# Tuning a minibinder against a DUF1876 protein

The target is a DUF1876 domain-containing protein from Actinomycetes.

Target sequence: MHTRTWNVTVNLYEHEDSTRAEAILHTDAGPDLRHEATARRHPGDRDVPEIGDELAACRALSGLAHALLDATIADVAANDPSGGEPHISAVSADPAPAADAS

Starting binder: MRMKTITITLTEEEIDKLIELAKKYVKEMKKNGDSDKGRDLATKALGLAFLAMLSPKVVAKLKS

Predicted structure:
């Protein structure tokens, strides 16, 4: 048995014309993964901020999934852990993989 | 400007599901030659799974 703690935090910043959302995935063993998204309000929707909040949050969560996929790709490329769970250190190796960039 | 913060702790089942789906989509991506289209599809599929799992919890907290 092993214990893991994953948290997803969504920070929402509501402005008059838009909501910005930041989704952050916290895991036990590596730096956080994060993605930001913005949802604009239509002029007719200015008085219903919940629509912008929901849309921005959903977009941020979708982008966070991309970060998780990138981390999983790196983990699988490291060979052995592909049979297990994504290792948290591989999850943190990102945004410019320099493995062969020279 | 107004700020809201929502935090959701994932269950062990949710973590296991996400890990399994991520590995599955990476393997399917590699079978397809690691193309840009394959990567885009895998990203969208994992994004939908992530949304299906987390979005109701986020929306519920926004409305409470």
């Amino acid at each position: 048995m092993h214990t893991r703690t994953w948290n997803v935090t969504v920070n929402l910043y509501e402005h008059e014309d838009s909501t910005r959302a930041e989704a952050i995935l916290h895991t036990d063993a590596g730096p956080d993964l994060r993605h930001e998204a913005t949802a604009r309000r239509h002029p007719g929707d200015r008085d219903v901020p919940e629509i912008g909040d929901e849309l921005a949050a959903c977009r941020a969560l979708s982008g966070l999934a991309h970060a998780l996929l990138d981390a999983t790709i790196a983990d699988v490329a490291a060979n052995d852990p592909s049979g297990g769970e994504p290792h948290i250190s591989a999850v943190s190796a990102d945004p410019a993989p320099a493995a062969d960039a020279s | 400007m107004r700020m809201k913060t929502i935090t959701i702790t994932l269950t062990e089942e949710e973590i296991d599901k996400l890990i399994e789906l991520a590995k599955k989509y990476v393997k399917e991506m590699k079978k397809n030659g690691d193309s840009d289209k394959g990567r885009d599809l895998a990203t969208k599929a994992l994004g939908l799974a992530f949304l299906a799992m987390l979005s109701p919890k986020v929306v519920a907290k926004l409305k409470s």

All structures and outcomes here are computed predictions, not assay results.

## 1. I8→E and R39→V

These mutations are predicted to destabilize the complex, so the starting binder remains the working design. Binder E8 keeps the backbone hydrogen bond to target V8, but puts a charge beside a hydrophobic residue. Valine at 39 loses the salt bridge to target D70. Either change could be responsible.

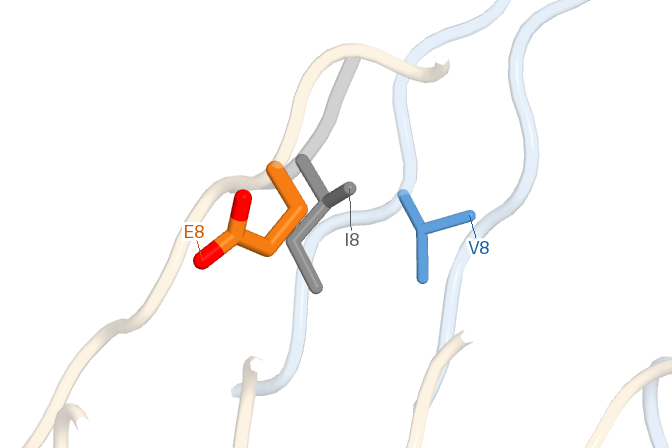
I8→E beside target V8, with the old side chain gray, the new one orange and the target blue. Only one of the repeated predictions is pictured each time, with dashes for its possible hydrogen bonds; the description keeps to bonds found in a majority of the models.

## 2. I15→L and V59→H

In silico, this pair should lower affinity, and it is dropped. Leucine still lies against target R4 and W6, and histidine adds a hydrogen bond to target E54. However, binder L10 and L62 lose contact with target V8 and L12, respectively, suggesting a poorer hydrophobic fit.

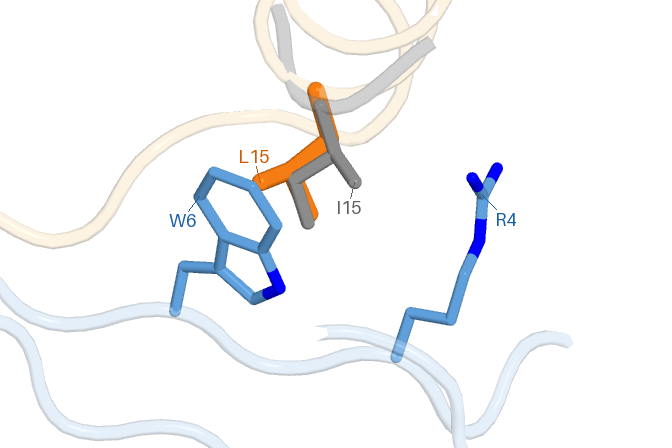
I15→L with target R4 and W6.

## 3. I15→Y and V58→Y

Adding these tyrosines should make binding weaker, so neither stays. Binder Y15 keeps target W6 but loses R4, while position 58 remains peripheral. Binder D16 also loses its salt bridge to target R4, and binder L18 leaves target W6. The larger ring at 15 may disturb this patch.

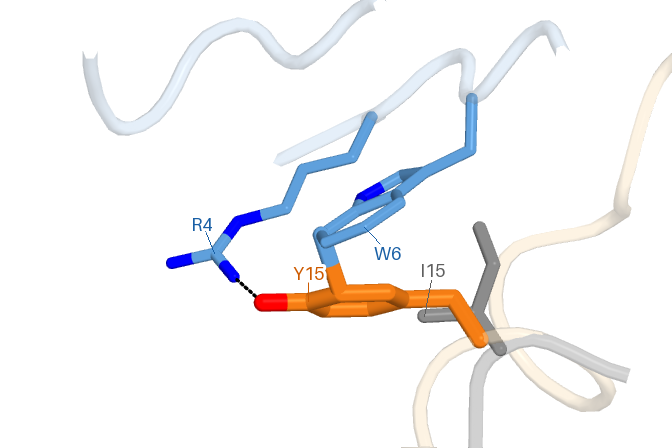
I15→Y with target R4 and W6.

## 4. M1→S and R2→N

The model gives improved binding, and both mutations enter the working design. Serine gives up methionine's packing against target Y13 and H15, while asparagine retains the backbone hydrogen bond and packing with target E14. The contacts don't explain the gain.

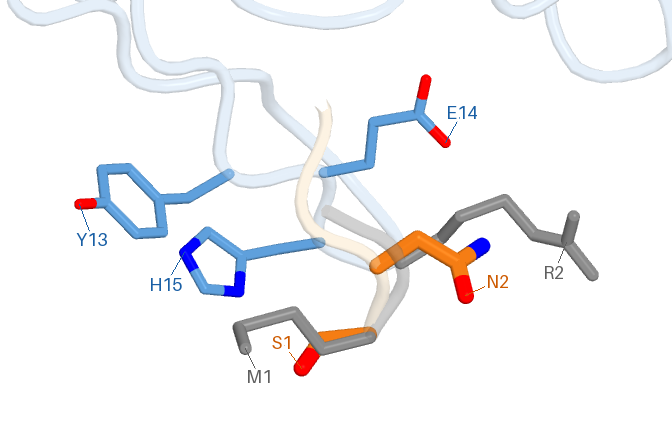
M1→S and R2→N near target Y13, E14 and H15.

## 5. D34→E and T43→I

Predicted affinity is essentially unaltered, and the pair is set aside. Binder loop position 34 makes no lasting contact either way. Isoleucine keeps target H66 and also reaches L69. New polar contacts elsewhere, with target H66 and E54, bring no net benefit.

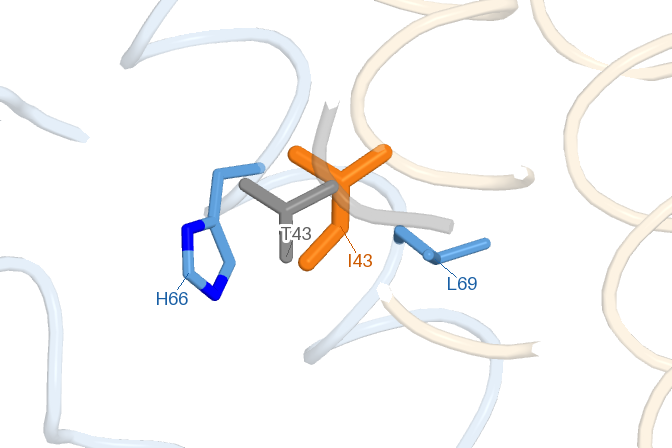
T43→I with target H66 and L69.

## 6. I15→W and L46→S

This pair is predicted to destabilize the complex severely and is discarded. The binder can't be placed reliably, so only the old contacts offer clues. Serine would give up leucine's hydrophobic packing on target A65, L68 and L69, while tryptophan may crowd target R4 and W6.

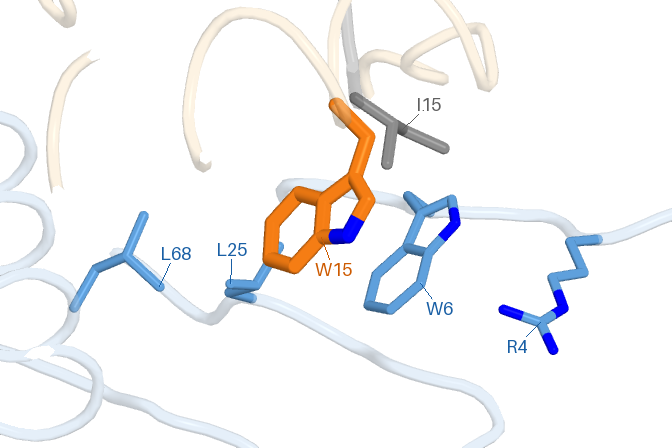
I15→W with target R4, W6, L25 and L68.

## 7. I19→Q and L51→K

In silico, these mutations should barely alter affinity, so the working design stands. Glutamine stays against target W6 and hydrogen-bonds to target R4, whereas lysine only grazes target C58 and S62, where leucine packs. Gains and losses may cancel.

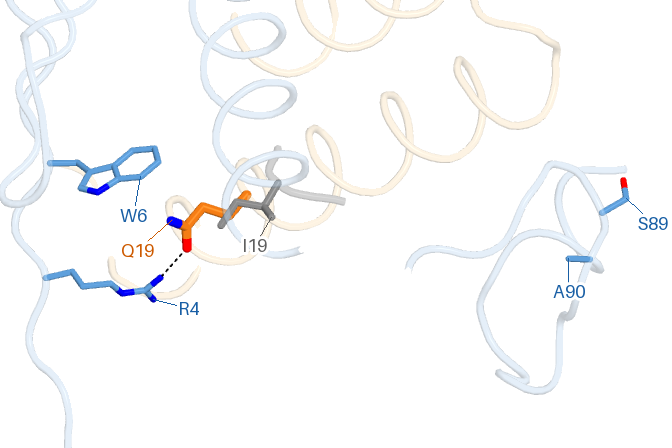
I19→Q with target R4, W6, S89 and A90.

## 8. T5→S and E12→Q

Adding this pair should make little difference to binding, and it isn't kept. Serine preserves a hydroxyl and the hydrogen bond to target N11. Glutamine trades the salt bridge with target R4 for a hydrogen bond to its backbone and contact with target T3, which may compensate.

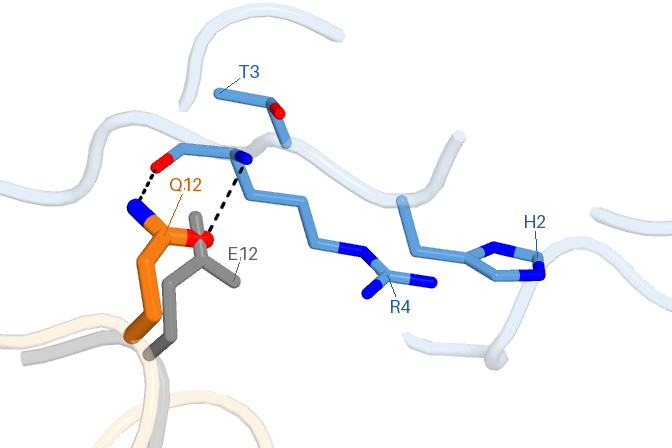
E12→Q near target H2, T3 and R4.

## 9. K4→Y and I19→L

Modelled binding is greatly impaired, and both are dropped. No dependable bound structure emerges. Binder K4 forms salt bridges with target E14 and D53, which neutral tyrosine cannot replace. That is a plausible cause, though leucine at 19 might also fit poorly against target W6.

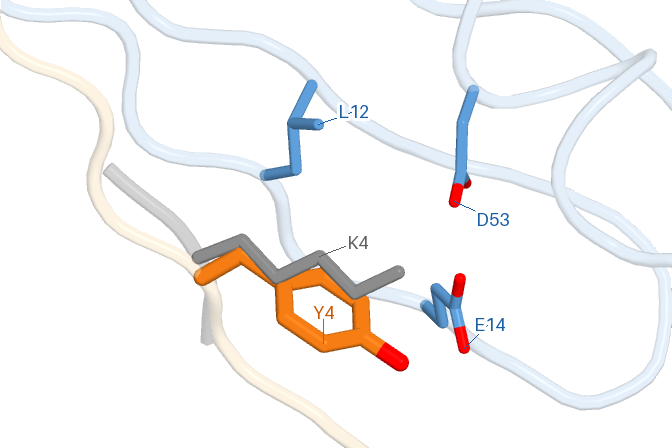
K4→Y with target L12, E14 and D53.

## 10. E12→R and K63→I

Expected affinity stays about level, leaving the working design as it is. Arginine replaces a salt bridge to target R4 with a nearby like charge, while binder position 63 still only brushes target E54. Together with step 8, this suggests the bridge is dispensable.

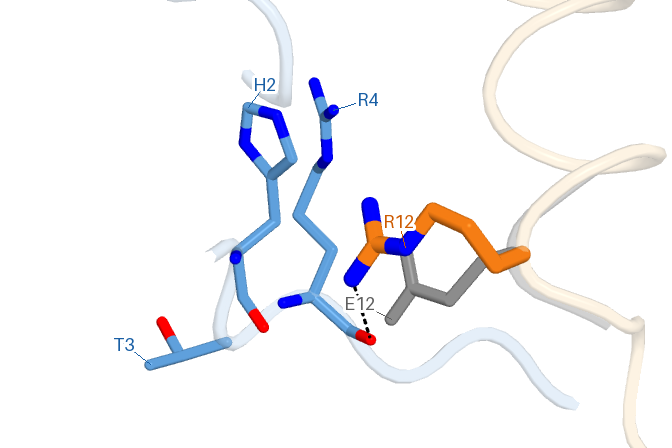
E12→R near target H2, T3 and R4.

## 11. V26→Y and S55→W

These mutations leave the complex's predicted stability roughly unchanged and aren't carried forward. Tyrosine keeps target I73 and V76 but loses L69 and T72. Tryptophan spreads across target E54, A57, C58 and L61, while binder L54 and V59 lose contacts there, so packing seems mostly redistributed.

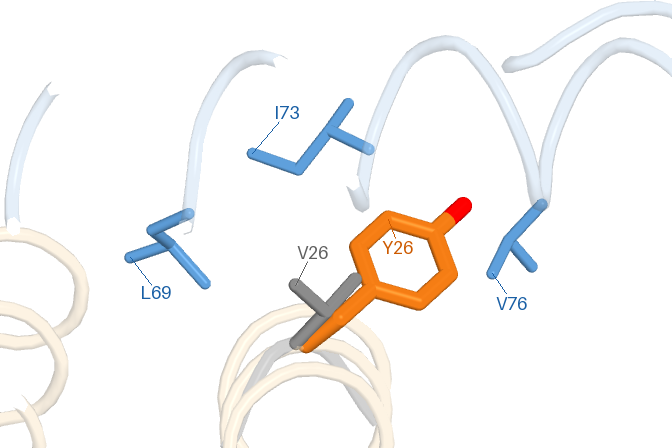
V26→Y near target L69, I73 and V76, with the old binder overlaid on the new pose.

## 12. K23→L and F50→M

In silico, this pair should raise affinity, and it joins the working design. Leucine lies against target T72, where lysine instead contacts target V91. Methionine keeps target L64 and exchanges L61 for A65 and L68. Binder M29, T43 and V58 also gain contacts. A nonpolar residue at 23 and a flexible one at 50 may seat the helices better, but neither is tested alone.

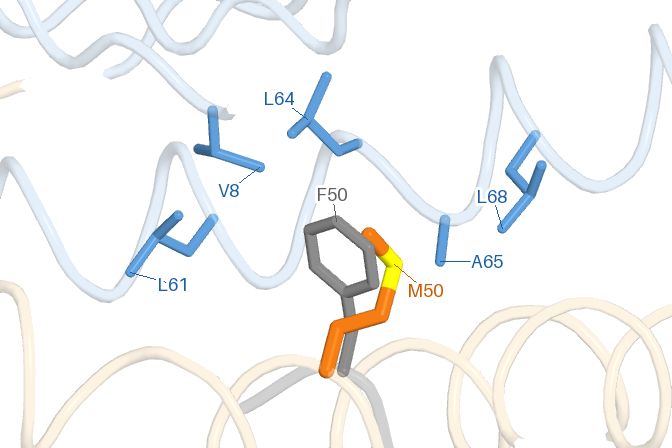
F50→M among target V8, L61, L64, A65 and L68.

## 13. N2→H and T7→L

With these added, binding should be much the same, so neither stays. Histidine retains the backbone hydrogen bond to target E14, which needs no particular side chain. Leucine keeps contact with target N7 but, lacking a hydroxyl, loses the hydrogen bond to target T9.

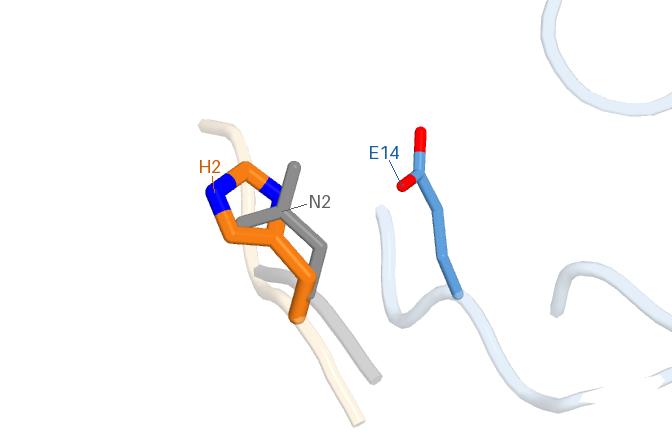
N2→H beside target E14.

## 14. T9→N and V26→Y

The model gives sharply impaired binding, and the pair is rejected. The binder's placement is too uncertain to read new contacts. In the working design, binder T9 hydrogen-bonds to target N7, and binder V26 rests on target L69, T72 and I73.

Step 11 tolerates V26→Y, which casts suspicion on T9→N. However, that step includes S55→W and precedes K23→L and F50→M, so tyrosine may simply fit worse now.

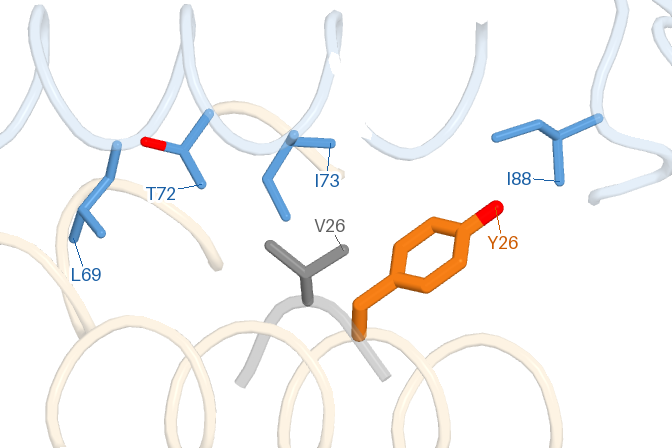
V26→Y with target L69, T72, I73 and I88.

## 15. I8→V and R39→K

Computed affinity is effectively unaltered, and the working design holds. Valine loses packing on target V8 but keeps the backbone hydrogen bond, and lysine preserves the salt bridge to target D70. Unlike step 1, both mutations conserve side-chain character, which probably explains the tolerance.

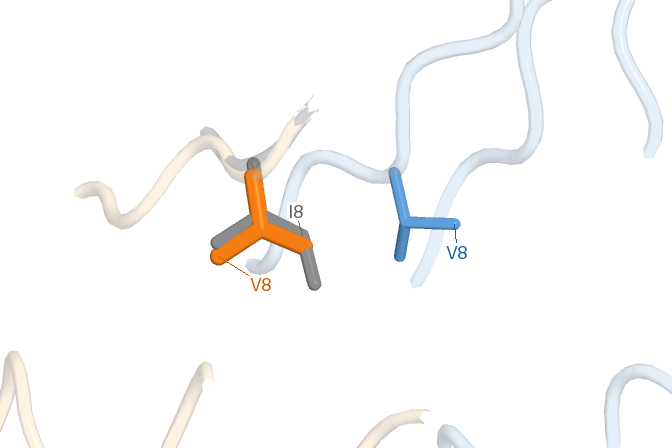
I8→V beside target V8.

## 16. S55→M and V59→I

The complex is predicted to be about equally stable, so neither is adopted. Methionine covers target E54, A57, C58 and L61, and isoleucine stays on target E54. Binder T43, M50 and V58 lose contacts, however. As in step 11, losses elsewhere may offset a larger residue at 55.

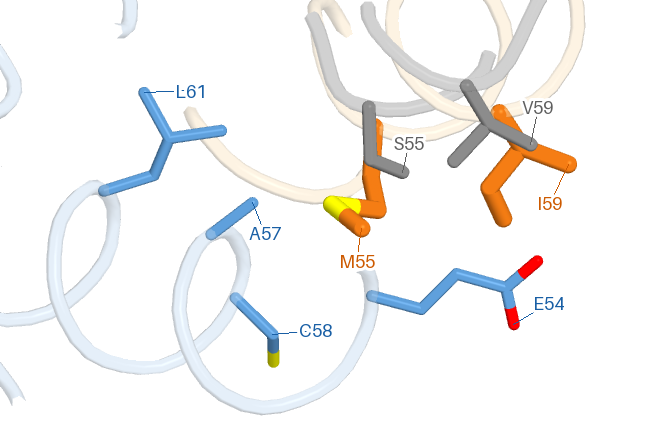
S55→M and V59→I with target E54, A57, C58 and L61.

## The final design and what the target wants

The best design comes from step 12 and carries M1→S, R2→N, K23→L and F50→M. Its predicted binding is far better than the starting binder's.

Final sequence: SNMKTITITLTEEEIDKLIELALKYVKEMKKNGDSDKGRDLATKALGLAMLAMLSPKVVAKLKS

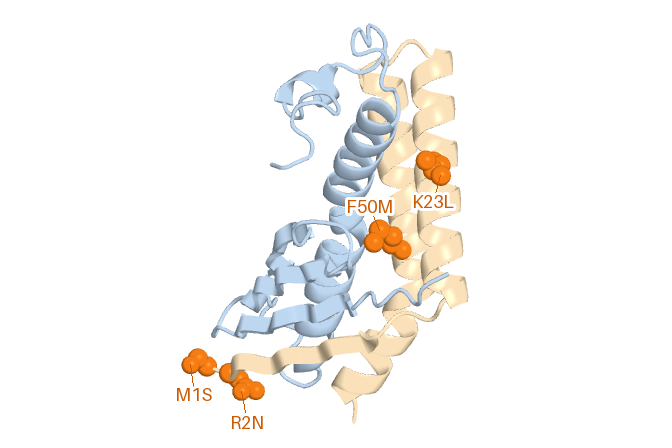
The final complex, with the target pale blue, the binder pale orange and side chains changed from the start as orange spheres.

The predictions favor a binder whose positions 2, 4, 6, 8 and 10 pair through the backbone with target E14, L12, V10, V8 and W6. They favor keeping positive charges at binder 4, facing target E14 and D53, and at binder 39, facing target D70. Binder D16 bridges to target R4, while the charge at binder 12 appears optional.

The favored packing is mostly aliphatic. Binder L10, I15, L18 and I19 surround target W6. Binder L23, V26, M29, L46 and M50 cover the target helix from L64 to I73, and binder V58 and L62 reach target V10 and L12.

Because every mutation is tested with a partner, the warnings are tentative. The predictions disfavor aromatics at binder 4 or 15, a negative charge at 8, a neutral residue at 39, a small polar residue at 46, and T9→N combined with V26→Y. Extra bulk at 55 adds contacts without a predicted gain.